# Designing an antibody against a Natronomonas HalOD1 domain

The target is a HalOD1 output domain-containing protein from Natronomonas: MTFLLTLIEAIAMAEDKEPDELDLFLEDHISTEAIQHLDDHDSESWMLQFELPSHTVQIAGDGTILIDGDDEQSTD

The starting binder is an antibody Fv, with heavy and light variable domains: VH: EVQLVQSGAEVKKPGESLKISCKGSGYTFTSYWIGWVRQMPGKGLEWMGIINPDDSDTRYSPSFQGQVTISADKSISTAYLQWSSLKASDTAMYYCARFAPLTPERFFWGQGTLVTVSS VL: DIQMTQSPSSLSASVGDRVTITCRASQSIDALLNWYQQKPGKAPKLLIYAASSLQSGVPSRFSGSGSGTDFTLTISSLQPEDFATYYCQQSLTSRRTFGQGTKVEVK

A model of the two together, with the target as the first chain:
């Protein structure tokens, strides 16, 4: 149930920053409520891609998080 | 060391204007957001709004939109909170703080500015 | 806005007691919750971030737990310096809503 925190940490890692150094409100770019609903879904057979100003983010129902195609973290 | 130093206490009358300040030092001022928090006497903490000092992107709580002006002068590493016409209900402690967009791991608070508005 | 509700509003405790404070969000905030301590006339001090991560310099008797909507701050053995008011705050959105506070008083 920490999917958003894990995503934030993955983005920070891709920028070589601490999470509190990110100049990014996720709510400006994607509905955080929608991501939480997808994460809570019974099926893991989904993938979502969205854009940040400097990154392409891919997340999947199996917990995979890719930032610009690189596997930064996994939300098991 | 990171510091946020706020201007001194104020005693004002209703209808007067006021601008209080928050000066940041010990870090790159334009790299972090500055937020303002109100605490009325004997009450809890209320988020008022935040500003990005680099581009002046400013976001207000609905309760404070149109009631105050948040601004920054990055050339002197200073953020401001301003009223055009004070009310007695503006009597409170006002804190500035360095806020992270997502998590506050490195939160730093100013010492507070007490504003007293009375007839 | 995400409403944060703390319980209890106040409590009385003795040195050595285990103290538990709860915080409920009106919607899921994942683990994006902070706990602050505030003493009279002082700025708030961050204790816990990301629901359970202990801020540097904070004693290990403080711990946080929870995710989603229900969160808990625990002081395992209350010390004299722990009599203060405690606030939760959600950090999911740019409107960083606080709980109303919990005052921990001497019994």

The site spans a helix carrying target Leu4, Leu5 and Ile8, an acid-rich stretch from Asp20 to Asp28 with Phe25 in a central loop, and a helical edge at Thr32 and Gln36. Numbering is sequential along each chain, and binder residues are labeled heavy or light.

All structures and all shifts in binding come from computation, and none has been checked by experiment. Each round is compared with the parent, the best design so far.

## Heavy CDR3 and the light-chain loops

What does heavy Thr103Met do in the first round? It gives a large predicted gain and becomes the parent. Threonine only grazes target Pro19 and Asp20, whereas methionine rests against both and reaches Leu5. Neighboring heavy Leu102 also picks up target Leu22 and Leu24. The long, flexible side chain probably covers nonpolar surface that threonine cannot reach.

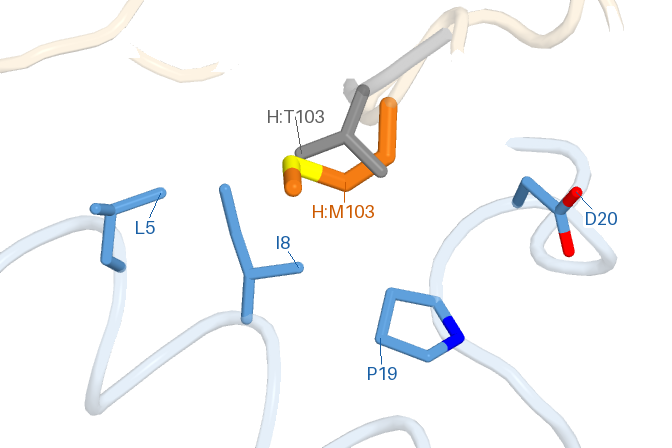
Heavy Thr103Met, with the old side chain in gray, the new one in orange, and target Leu5, Ile8, Pro19 and Asp20 in blue. Here and below, any dashes link polar atoms that lie close in one sampled model; the text goes by what most predictions agree on, which may be fewer bonds.

How does light Leu92His fare? It is predicted to be very damaging and is dropped. Leucine in this CDR3 position lies against target Thr32. With histidine, no reliable model of the complex emerges, so the contacts cannot explain the loss.

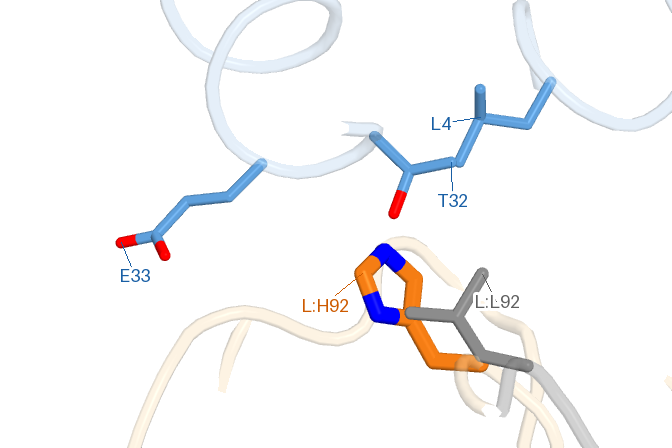
Light Leu92His beside target Leu4, Thr32 and Glu33.

What follows from heavy Arg106Lys? Predicted binding is essentially unchanged, and the parent keeps arginine. Both side chains touch target Asp20, but the salt bridge moves from Asp20 to Glu21. Adjacent acids seem to offer either positive residue a partner.

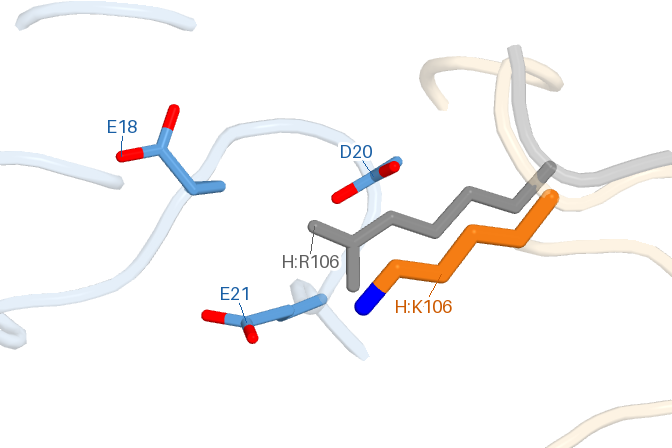
Heavy Arg106Lys near target Glu18, Asp20 and Glu21.

What is the effect of light Asp30Ala? The substitution is expected to reduce affinity sharply and is discarded. This CDR1 aspartate touches target Thr2 and Leu4, hydrogen-bonding to Thr2 and to the Leu4 backbone. Backbone NH groups at the start of a helix lack partners within it, so a carboxylate makes a natural cap. Alanine cannot supply one, which may be why its complex cannot be modeled with confidence.

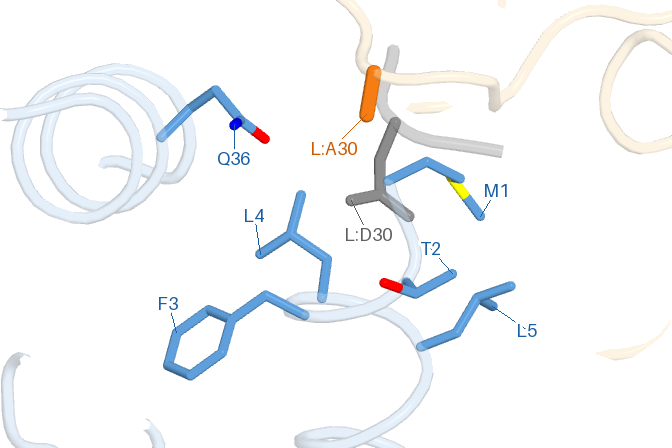
Light Asp30Ala with target Thr2, Phe3, Leu4, Leu5 and Gln36.

And light Ala31Thr, next door? The result is a large predicted loss, so alanine stays. Alanine touches target Thr2 and Leu5, while threonine keeps only Thr2. Light Leu32 and Ala50 lose Leu5 too. The branched side chain plausibly holds the light chain away from this helix.

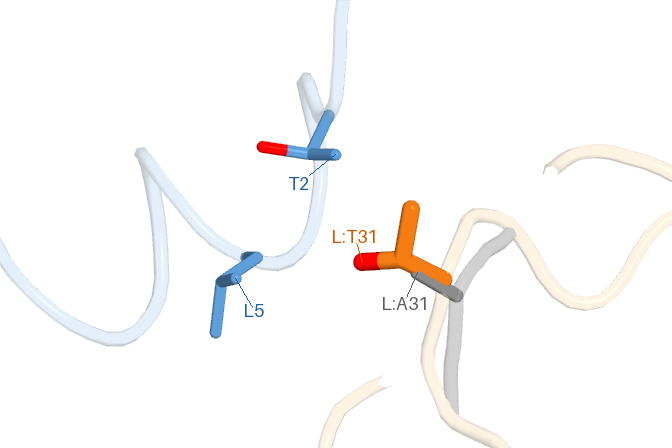
Light Ala31Thr beside target Thr2 and Leu5.

## Around the central loop and its flanking helices

What happens when heavy Asn52Lys and light Ser28Ala arrive together? Predicted binding is improved, and both pass into the new parent. In heavy CDR2, asparagine scarcely reaches target Asp23, but lysine forms a salt bridge with it. Light position 28 trades a side-chain hydrogen bond to target Gln36 for one made by its backbone. The charge pair is an attractive explanation, though this round alone cannot divide the credit.

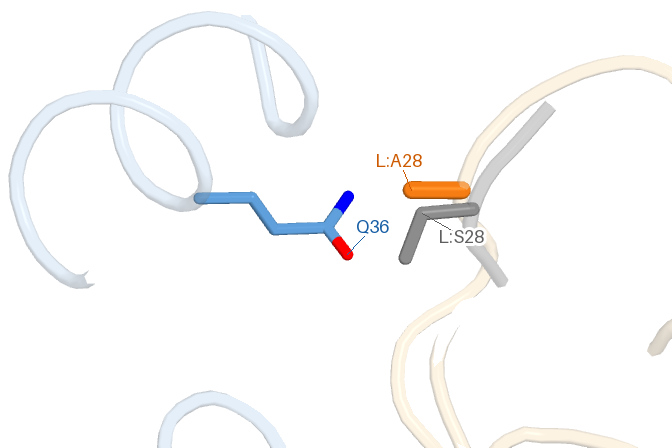
Light Ser28Ala next to target Gln36.

How does light Leu92Tyr compare with this parent? Predicted binding is greatly reduced, and leucine is retained. Tyrosine keeps the contact with target Thr32, adds Leu4, and hydrogen-bonds to Thr32, Gln36 and the Glu33 backbone. Elsewhere, light Ala28 loses its bond to target Gln36, light Ala31 loses Leu5, and heavy Leu102 loses Leu26. These losses may matter, but the contacts do not clearly account for so large a drop.

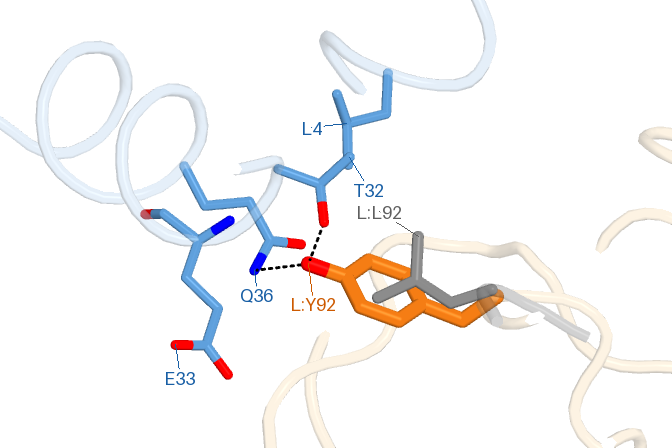
Light Leu92Tyr among target Leu4, Thr32, Glu33 and Gln36.

What does heavy Pro101Gln bring? It brings a large predicted loss and goes no further. Proline sits against target Asp23, Leu24 and Phe25. Glutamine still touches Asp23 and Phe25 and hydrogen-bonds to the Leu24 backbone. However, heavy Trp33 loses its bond to target Asp23, heavy Phe99 loses Phe25, and heavy Leu102 loses Leu22. Proline's rigid ring probably holds CDR3 in a shape that serves its neighbors.

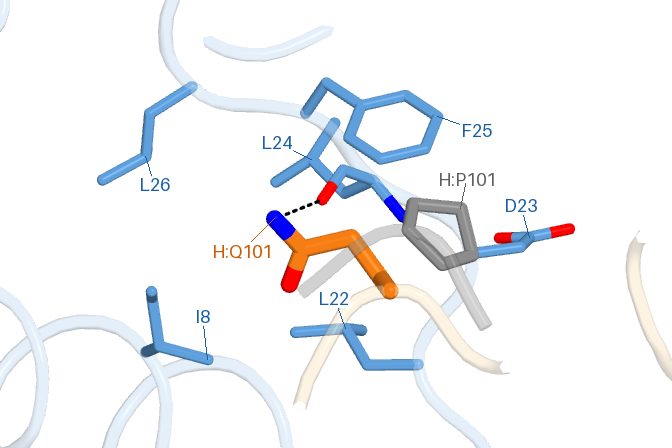
Heavy Pro101Gln with target Ile8 and the segment from Leu22 to Leu26.

What comes of pairing heavy Arg106Leu with light Leu32Trp? The pair is predicted to be highly damaging, and neither is kept. In the parent, the arginine forms a salt bridge with target Asp20, and the leucine nestles against target Leu4 and Ile8. The variant has no dependable modeled arrangement. Lost charge, added bulk or both could be responsible.

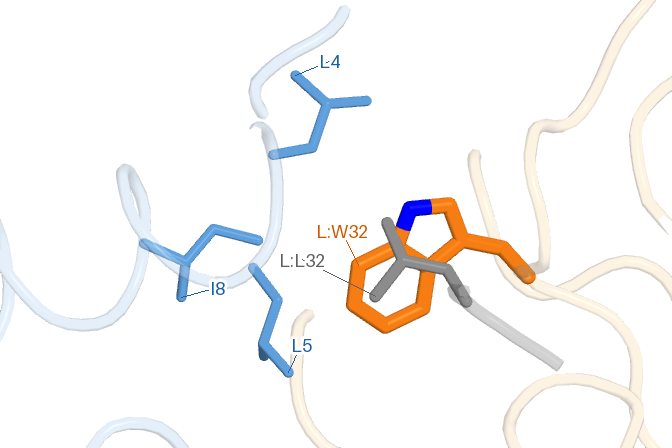
Light Leu32Trp facing target Leu4, Leu5 and Ile8.

What about light Asp30Glu? It is expected to reduce affinity steeply, so aspartate remains. As with alanine, the complex cannot be placed confidently. Glutamate preserves the charge but adds a methylene group, which suggests that bonding to target Thr2 and the Leu4 backbone needs a carboxylate at just the right distance.

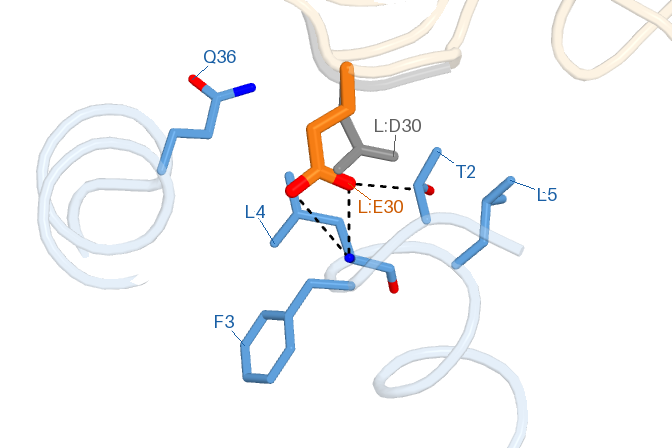
Light Asp30Glu near target Thr2, Phe3, Leu4, Leu5 and Gln36.

## Heavy CDR3 and the Gln36 edge

How does heavy Leu102Tyr turn out? It is expected to enhance affinity and becomes the parent. Leucine touches target Ile8, Leu22, Leu24 and Leu26. Tyrosine keeps Ile8, gives up the packing against those leucines, meets Phe25 and hydrogen-bonds to the Leu26 backbone. Heavy Trp33 and Lys52 also settle against target Asp23. A ring with a polar tip appears to suit this mix of nonpolar side chains and accessible backbone.

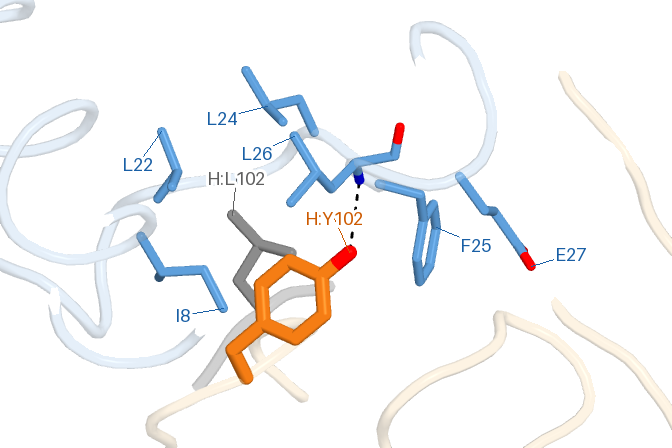
Heavy Leu102Tyr with target Ile8, Leu22, Leu24, Phe25, Leu26 and Glu27.

What does the reversal light Ala28Ser do? Predicted binding is about the same, and the parent keeps alanine. The hydrogen bond to target Gln36 passes from backbone to side chain. This indifference suggests that heavy Lys52 drove the earlier paired gain, although the parent has changed since then.

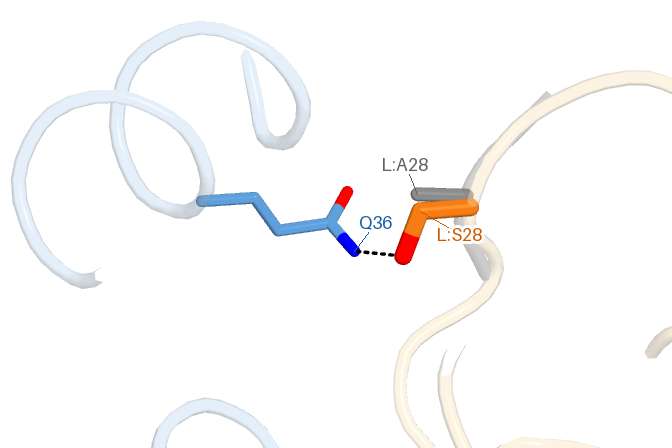
Light Ala28Ser beside target Gln36.

What if heavy Glu105Arg accompanies light Ala28Ser? The combination is predicted to be tolerated without benefit and is not adopted. Glutamate sits near the like-charged target Asp20, whereas arginine forms salt bridges with Glu18 and Asp20. Serine bonds to target Gln36 through both backbone and side chain. Meanwhile, heavy Trp33 loses its packing on target Asp23, and light Leu32 loses Leu5. Those losses may offset the better charge match, or the new bridges may be worth little in water.

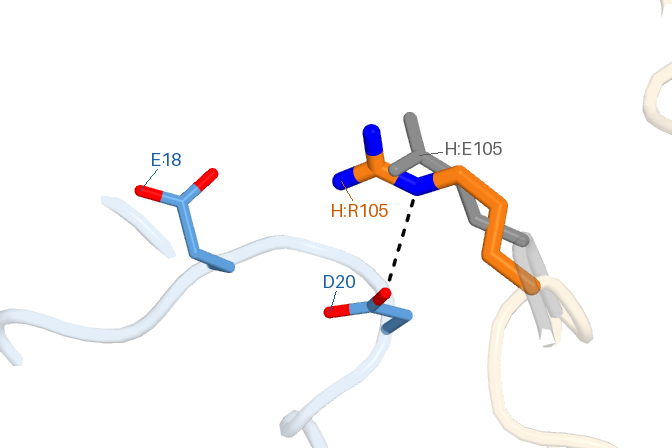
Heavy Glu105Arg near target Glu18 and Asp20.

And if heavy Glu105Arg accompanies light Leu92Tyr? Predicted binding is roughly unchanged, so the parent stands. Arginine again bridges to target Glu18 and Asp20, and tyrosine again bonds to Thr32, Gln36 and the Glu33 backbone, while light Asp30 loses its bond to target Thr2. The large penalty seen earlier with light Tyr92 is absent. Both heavy Arg105 and heavy Tyr102 are new since that round, so neither can be credited alone.

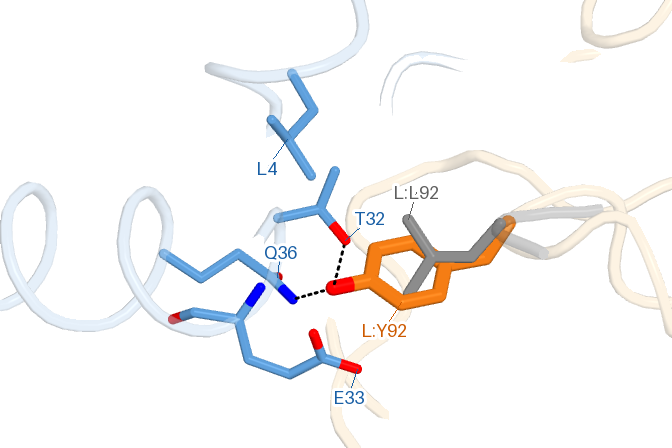
Light Leu92Tyr with target Leu4, Thr32, Glu33 and Gln36.

What results from heavy Met103Asn? Predicted binding is reduced, and methionine stays. In this parent it spans target Leu5, Glu9 and Pro19, while asparagine touches only Pro19 and Asp20. Like the original threonine, this short polar residue misses Leu5, supporting the inference that nonpolar reach matters here.

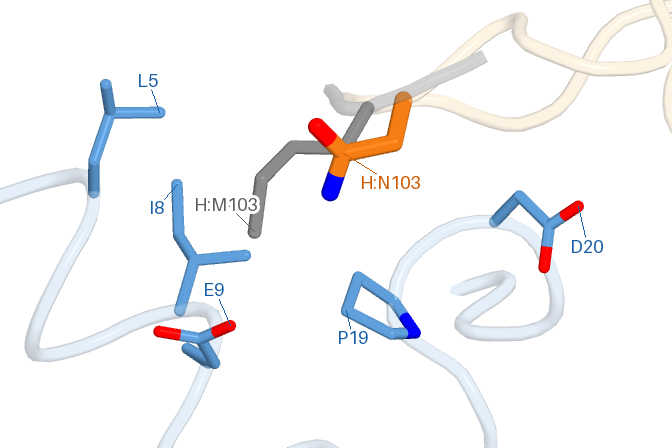
Heavy Met103Asn among target Leu5, Ile8, Glu9, Pro19 and Asp20.

## The whole interface

The best design carries heavy Asn52Lys, Leu102Tyr and Thr103Met with light Ser28Ala. Its interface is modeled with confidence, and it shows a large predicted gain over the start.

Its sequence is: VH: EVQLVQSGAEVKKPGESLKISCKGSGYTFTSYWIGWVRQMPGKGLEWMGIIKPDDSDTRYSPSFQGQVTISADKSISTAYLQWSSLKASDTAMYYCARFAPYMPERFFWGQGTLVTVSS VL: DIQMTQSPSSLSASVGDRVTITCRASQAIDALLNWYQQKPGKAPKLLIYAASSLQSGVPSRFSGSGSGTDFTLTISSLQPEDFATYYCQQSLTSRRTFGQGTKVEVK

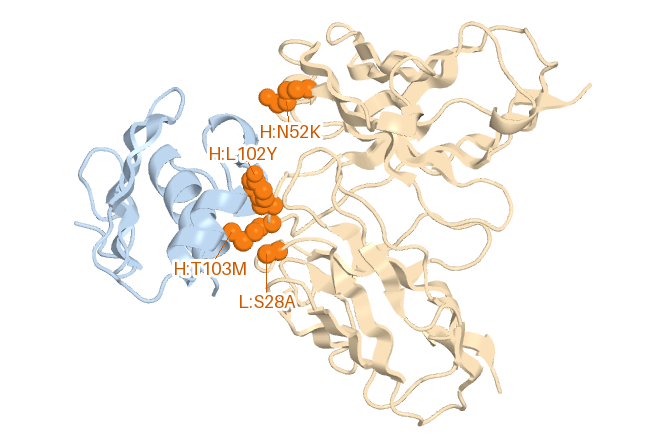
The final complex, with the target in pale blue, the binder in pale orange, and side chains that differ from the start as orange spheres.

On the target's first helix, the predictions favor aspartate at light 30 as a cap, a small alanine at light 31, and a long nonpolar residue at heavy 103 that reaches target Leu5 and Pro19.

At the central loop, they favor rigid proline at heavy 101, tyrosine at heavy 102 for target Ile8, Phe25 and the Leu26 backbone, and probably lysine at heavy 52 for target Asp23. Heavy Trp33, Ile50 and Arg59 and light Ser94 also surround target Phe25, but are never varied. Heavy 106 accepts arginine or lysine, and light 28 accepts alanine or serine. Leucine is the safest choice at light 92, where histidine fares badly and tyrosine depends on context.

The predictions argue against shortening or lengthening light Asp30, threonine at light 31, glutamine at heavy 101, short polar residues at heavy 103, and heavy Leu106 combined with light Trp32. They also caution against valuing a new hydrogen bond or salt bridge without checking what happens to the contacts around it.